# Side-chain swaps in a minibinder against an alpha-type protein kinase domain-containing protein

The target was an alpha-type protein kinase domain-containing protein from Gammaproteobacteria.

Target sequence: MTTRQEQYIRDNILPGQVLRLFCQFTTPAKNKHLLLVGIEPSPLLFMVNSQIHPYVRSRAHLKSCQVLLKASEHFFLAHDSYVDCRNVCTNFSLDDLIMQVHRDARRLKGFINEEAQEQVIAAIKACPVLEKHYQNLILAELAELEAF

Starting binder sequence: SAKIMREMAISALTMIEIRLQLKLIELQDMYARSGGKGAEEIERKMRIVRGKIEIVQAMLRFLRSQ

Predicted starting complex, target first:
């Protein structure tokens, strides 16, 4: 992959997108959907899961960190899914994202809709277990995008 | 719905444009390293890919203006 190809792919990886990424850090290693919520200086993502973990479902303050993505409103989802805003995934370098998209551009699934974006922002602001450092970084980057 | 079909089309066309742009960059690198008859064939391939990119970009501009 050349520097020009790298830059072109980088310009097409934007916060608000769901990506299908191969996760070497899971057991077993597998492809997962993740929501990109920050990219500079390093990628910040939230896991997109098919279910809310039972531990979370019974605790309102943790459940408020889950954002429903309706499959009827997001064509790239096979079923209703939940964005887990409790924990920021920092396991991917920007180079890894670029390499995975270079190998298969279908890994760029699509943007979440405006309603889902608003709910993610609200969840980030309200989630008591999301680290404040990441909350500030994500909200600052998302506000910058809205200004454009 | 029409909104969902538009989003699907935008996503598919974006993916196609990425592939075409990566191919164009590859061809440009090959062109820079070649000469003679090989260069002319590479130039022809670049023109084809550029034409496809223009069509895809026009479709994306239309869909995004909806």
């Amino acid at each position: 992959m050349t520097t020009r190809q790298e830059q072109y792919i980088r310009d097409n990886i934007l916060p608000g997108q769901v990506l299908r990424l191969f996760c070497q850090f899971t057991t077993p290693a597998k492809n997962k959907h993740l929501l990109l919520v920050g990219i500079e200086p390093s990628p910040l993502l939230f896991m997109v899961n098919s279910q809310i973990h039972p531990y979370v479902r019974s605790r309102a303050h943790l459940k408020s960190c889950q954002v429903l993505l309706k499959a009827s409103e997001h064509f790239f989802l096979a079923h209703d899914s939940y964005v887990d805003c409790r924990n920021v995934c920092t396991n991917f370098s920007l180079d890894d994202l670029i390499m995975q998209v270079h190998r298969d551009a279908r890994r760029l699934k699509g943007f979440i809709n405006e309603e889902a974006q608003e709910q993610v922002i609200a969840a980030i602001k309200a989630c008591p277990v999301l680290e404040k450092h990441y909350q500030n970084l994500i909200l600052a980057e998302l506000a910058e995008l809205e200004a454009f | 719905s029409a909104k969902i079909m538009r989003e699907m089309a935008i996503s598919a066309l974006t993916m196609i444009e990425i592939r075409l742009q990566l191919k164009l960059i590859e061809l440009q690198d090959m062109y820079a390293r070649s000469g003679g008859k090989g260069a002319e064939e590479i130039e022809r391939k670049m023109r084809i890919v550029r034409g496809k990119i223009e069509i895809v970009q026009a479709m994306l501009r239309f869909l995004r203006s909806q």

All structures and binding effects here were model predictions, and experiments might show otherwise.

## 1. Mutant D29P

The binder with D29P was predicted to bind far less avidly than the running best, then the starting design. Asp29 had only grazed target Thr2, yet the mutant could not be placed reliably on the target. Proline lacks a backbone amide hydrogen and probably disrupted the binder's first helix, which carried the interface.

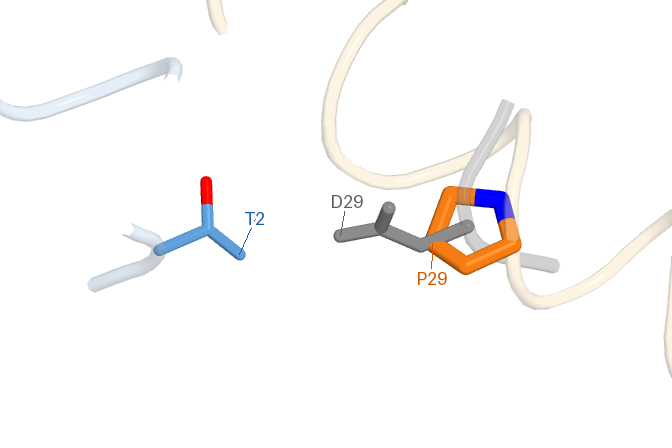
D29P is shown beside Thr2, with the old side chain gray, the new one orange and target residues blue. These views use one predicted model apiece and draw its polar contacts as dashes; the text follows the consensus of the predictions, so the two can differ.

## 2. Mutant L22M

With L22M, predicted affinity decreased. Leu22 had rested against target Gln5, Ile9 and His102, with a backbone hydrogen bond to Gln5, whereas the mutant's placement was uncertain. Methionine is also hydrophobic, so leucine's compact, branched shape may have mattered.

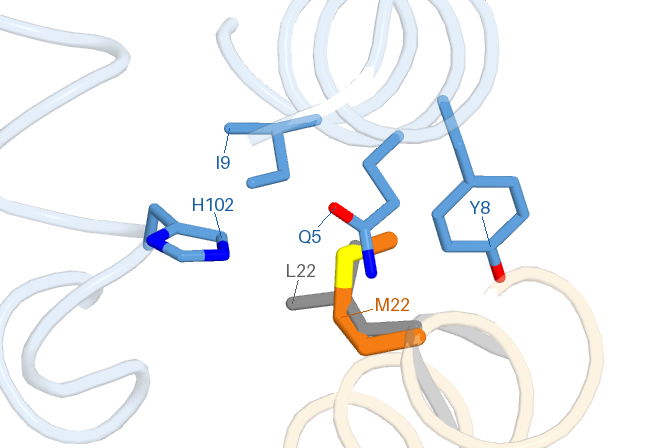
L22M is shown with target Gln5, Tyr8, Ile9 and His102.

## 3. Mutant Q21L

The Q21L mutant showed far better predicted binding and became the running best. Both side chains lay against target Tyr8, but leucine probably suited the aromatic ring better than a polar amide did.

The binder also shifted. Its Met8 reached target Glu73, and its Ala12 and Met15 met target Phe75. In exchange, Met15 left target Ala105 and Arg106, and Leu22 lost its backbone hydrogen bond to target Gln5.

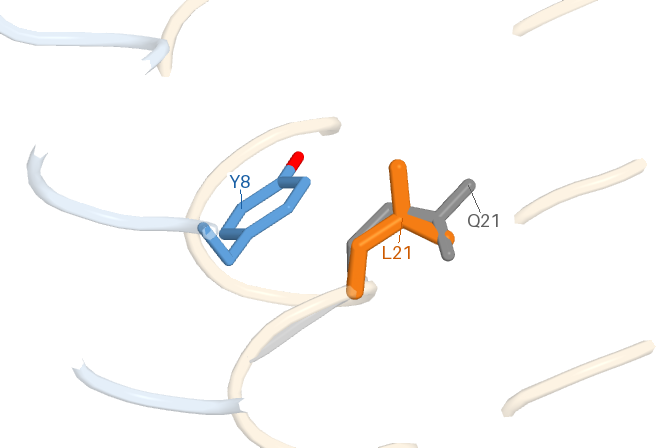
Q21L is shown at target Tyr8, with the old binder laid onto the new pose.

## 4. Mutant L21Q+Y31H

The binder with L21Q+Y31H was expected to bind far less avidly than the running best. Gln21 still touched target Tyr8, but the shift was undone: the contacts gained at target Glu73 and Phe75 disappeared and the earlier ones returned. Neither Tyr31 nor His31 engaged the target steadily, making the reversion at binder position 21 the likelier cause.

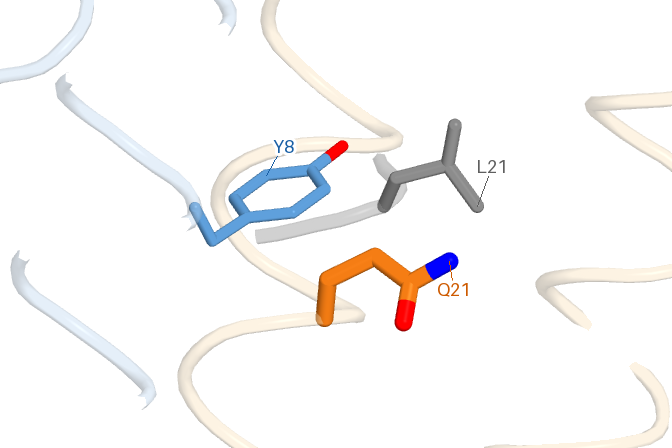
The L21Q swap is shown beside target Tyr8.

## 5. Mutant K3G+L22Y

With K3G+L22Y, computed affinity fell sharply. Lys3 had formed a salt bridge with target Glu114, and Leu22 had sat against target Tyr8 and Ile9. No dependable binding arrangement emerged for the mutant. Glycine removed a charge and tends to loosen helices, while tyrosine may have crowded the interface, but their effects could not be separated.

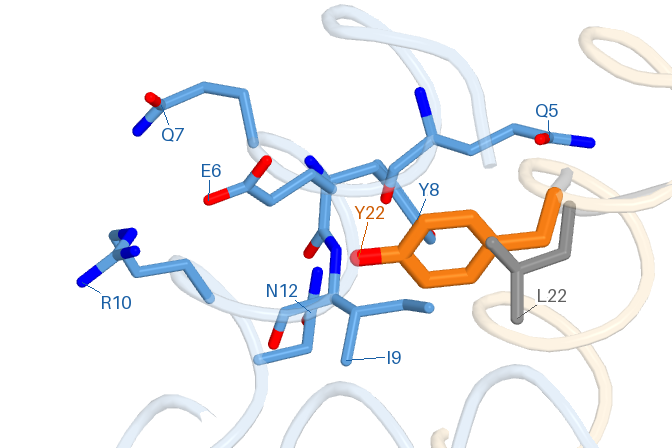
L22Y is shown with nearby target residues including Gln5, Tyr8 and Ile9, the mutant laid onto the earlier design's pose.

## 6. Mutant L22F

The L22F mutant showed far poorer predicted binding. Leucine's fit against target Tyr8 and Ile9 gave way to a poorly defined complex. An aromatic ring was thus damaging even without a second swap. Together with the methionine and tyrosine mutants, this suggested a site selective for shape as well as hydrophobicity.

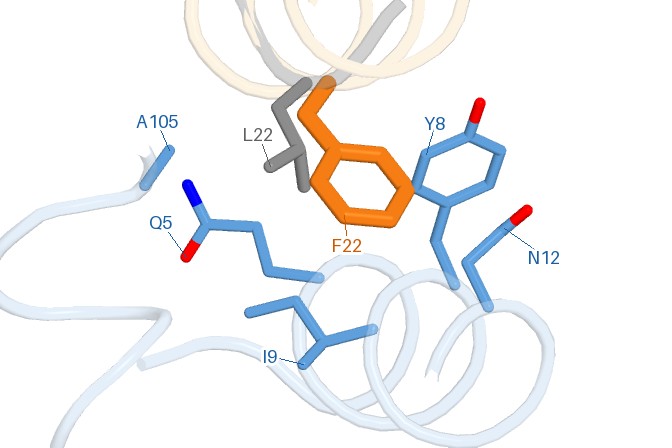
L22F is shown with target Gln5, Tyr8, Ile9, Asn12 and Ala105, the mutant laid onto the earlier design's pose.

## 7. Mutant A12M

The binder with A12M was predicted to bind much less avidly than the running best. Ala12 had lain against target Phe75, and the mutant had no trustworthy position on the target. The small methyl group probably allowed a close approach to the ring that methionine obstructed.

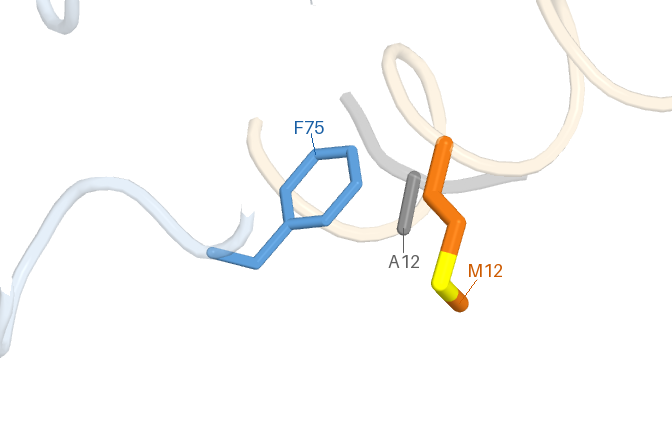
A12M is shown beside target Phe75.

## 8. Mutant I25G+E26Q

With I25G+E26Q, modelled affinity dropped steeply. Ile25 had spanned target Arg4, Gln5 and Tyr8, while Glu26 had only brushed Gln5. How the mutant would dock was unclear. Losing isoleucine's nonpolar bulk to a flexible glycine seemed the greater injury, although neither swap was tested alone.

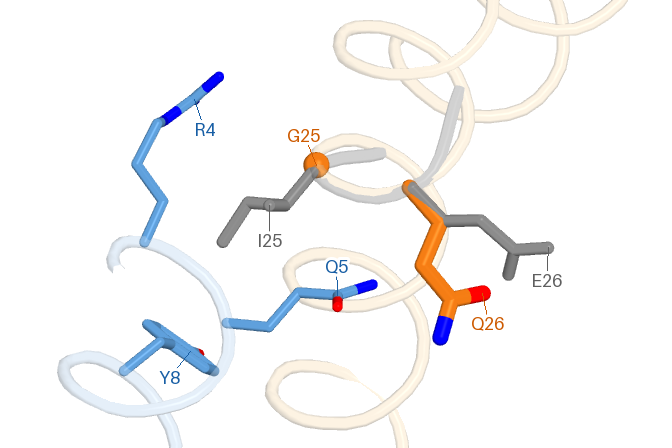
I25G+E26Q is shown with target Arg4, Gln5 and Tyr8, the mutant laid onto the earlier design's pose.

## 9. Mutant S11N+M30E

The S11N+M30E mutant showed better predicted binding and became the running best. Ser11 had touched target Phe75. Asn11 kept that contact, reached target Phe111 and hydrogen-bonded to its backbone, as a longer side chain ending in an amide is well suited to do. Binder Leu22 and Glu26 also settled against target Gln5.

Neither Met30 nor Glu30 made lasting contact with the target. The contacts therefore pointed to Asn11, but the gain belonged to the pair, and both swaps were carried forward.

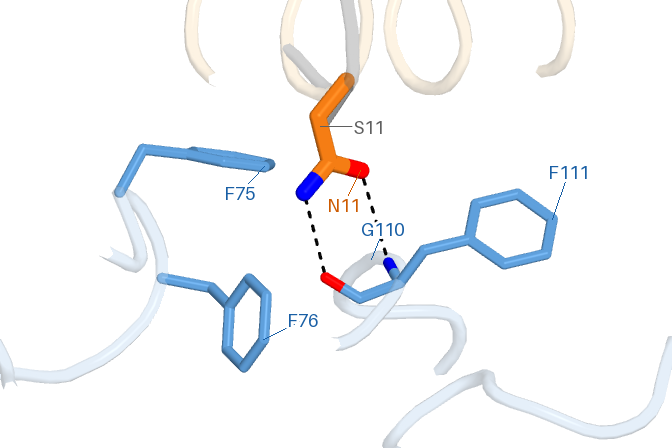
The S11N swap is shown with target Phe75, Phe76, Gly110 and Phe111.

## 10. Mutant E26S

The binder with E26S was expected to bind more avidly than the running best, and replaced it. Glu26 had merely leaned on target Gln5, whereas Ser26 formed a hydrogen bond with it. The short hydroxyl side chain apparently made a better-placed partner than the long, charged one.

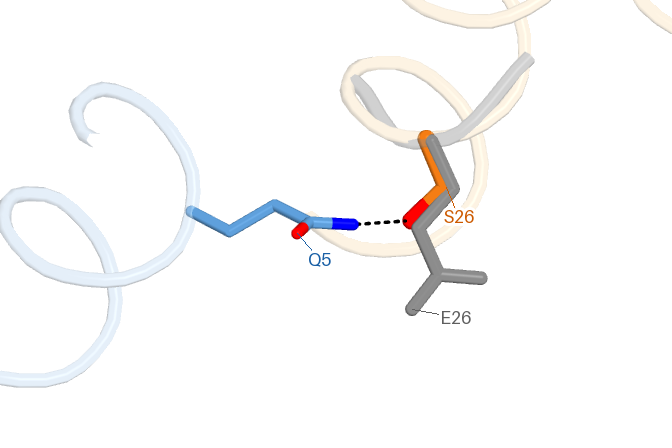
E26S is shown beside target Gln5.

## 11. Mutant G38N

With G38N, predicted affinity stayed about level, and the swap was not kept. This position lay in a binder loop, where neither glycine nor asparagine had a persistent partner on the target.

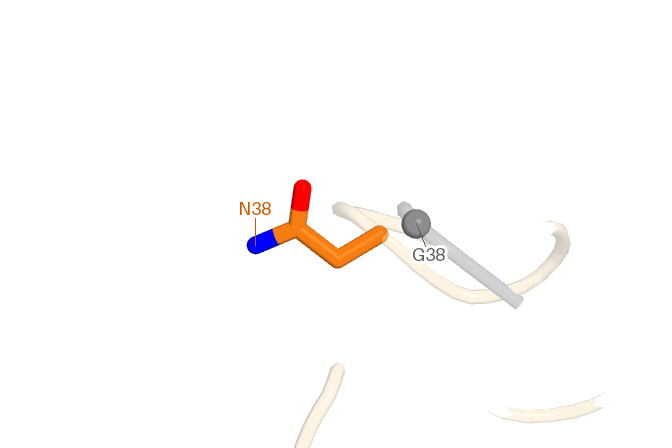
G38N is shown with no target residue close enough to be drawn.

## 12. Mutant L21V

The L21V mutant showed poorer predicted binding. Valine still touched target Tyr8, but the binder moved. Its Met15 and Ile18 met target Ala105, and its Leu22 regained the backbone hydrogen bond to target Gln5. Meanwhile, binder Glu7 lost target Asn113 and Glu114, and binder Met8 lost target Glu73.

This partly resembled the arrangement seen with Gln21. Valine, though nonpolar, may have been too short to hold the more favorable one.

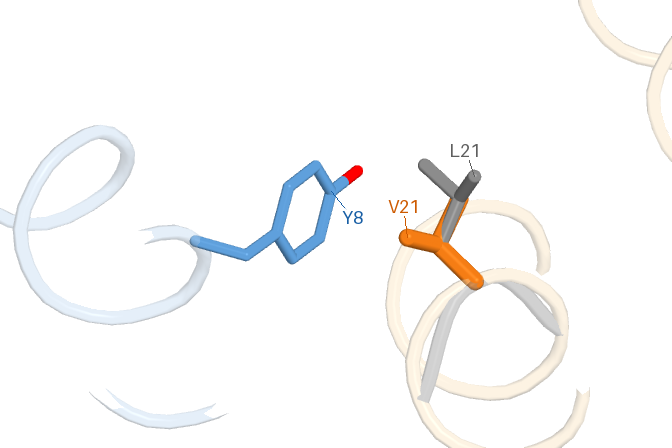
L21V is shown at target Tyr8, with the old binder laid onto the new pose.

## 13. Mutant Y31H

The binder with Y31H was predicted to bind about as avidly as the running best, which was retained. Neither ring had a steady contact with the target. This supported attributing the loss in mutant 4 to L21Q, although the background had since changed.

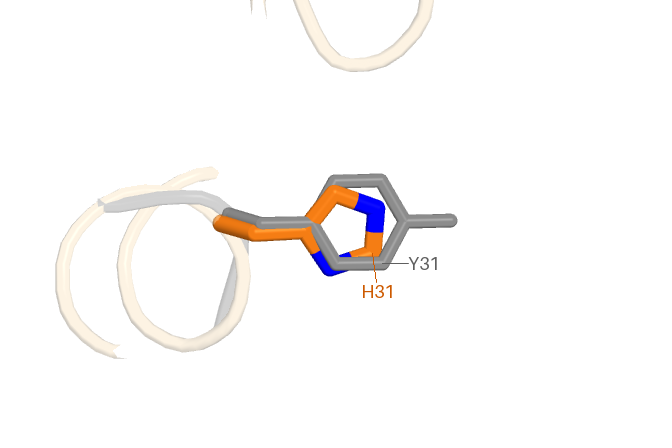
Y31H is shown with no target residue near enough to be drawn.

## 14. Mutant I18L

With I18L, computed affinity was essentially unchanged, and Ile18 stayed. Both isomers nestled against target Tyr8, Asn12 and Leu108, suggesting that this site accepted either branching pattern in a nonpolar side chain of that size.

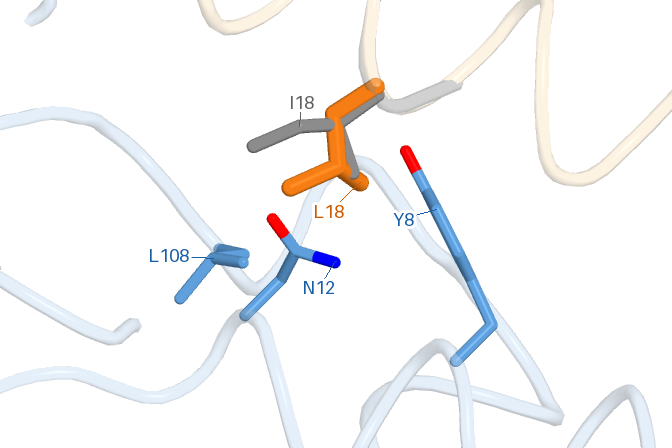
I18L is shown with target Tyr8, Asn12 and Leu108.

## 15. Mutant L21Y

The L21Y mutant showed roughly unchanged predicted binding and was not adopted. Tyrosine, like leucine, lay against target Tyr8, but binder Leu22 and Ser26 lost their interactions with target Gln5. The broad ring may have compensated for this. Across the swaps at position 21, a sizeable nonpolar surface appeared to be what counted.

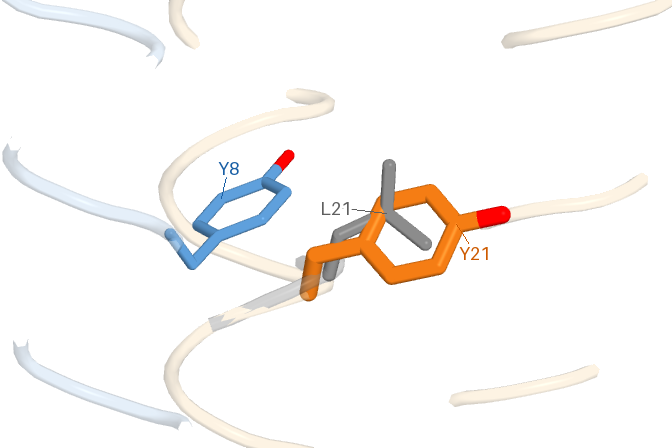
L21Y is shown beside target Tyr8.

## 16. Mutant E7D

The binder with E7D was expected to bind about as avidly as the running best, so Glu7 remained. It had touched target Asn113 and hydrogen-bonded to the backbone of target Glu114, while sitting near that residue's negative charge. The shorter aspartate made no stable contact. Relief of repulsion may have offset the lost interactions.

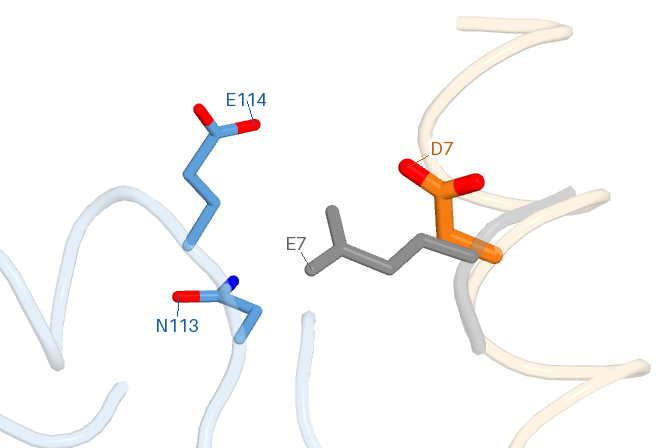
E7D is shown with target Asn113 and Glu114.

## The final design and what the target favored

The best design was mutant 10, which carried S11N+Q21L+E26S+M30E. It had a confidently modelled interface and was predicted to bind far better than the starting design.

Final binder sequence: SAKIMREMAINALTMIEIRLLLKLISLQDEYARSGGKGAEEIERKMRIVRGKIEIVQAMLRFLRSQ

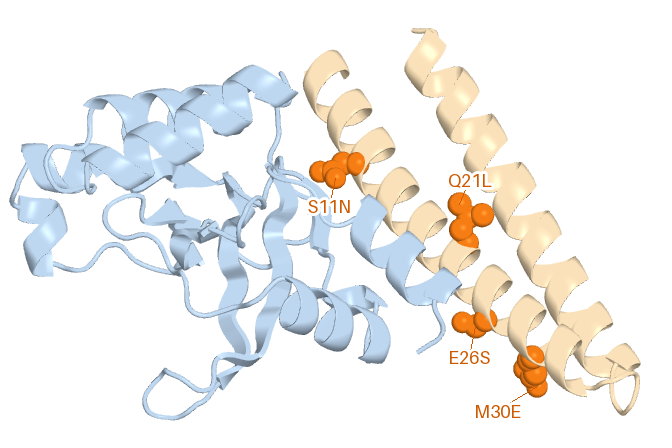
The whole final complex is shown with the target pale blue, the binder pale orange and side chains that differ from the start as orange spheres.

The predictions favored a single binder helix bridging two aromatic patches on the target. Around target Tyr8, they preferred leucine or tyrosine at binder position 21, leucine at 22, and isoleucine or leucine at 18, with Ile25 completing the nonpolar face. Around target Phe75, the binder presented Met8, Met15 and a small Ala12, alongside Asn11, whose hydrogen bond to the backbone of target Phe111 accompanied a gain.

Polar contacts edged these patches. Serine was favored over glutamate at binder position 26, facing target Gln5. Binder Lys3, Arg19, Gln28 and Asp29 paired with target Glu114, the Leu108 backbone, Arg4 and Thr2, respectively, though their individual contributions were not established. Binder positions 7, 31 and 38 tolerated the swaps tried.

The predictions argued against glutamine or valine at binder position 21, methionine or aromatic rings at 22, added bulk at 12 and proline at 29. Glycine at 3 or 25 was also suspect, though it was only tried alongside another swap.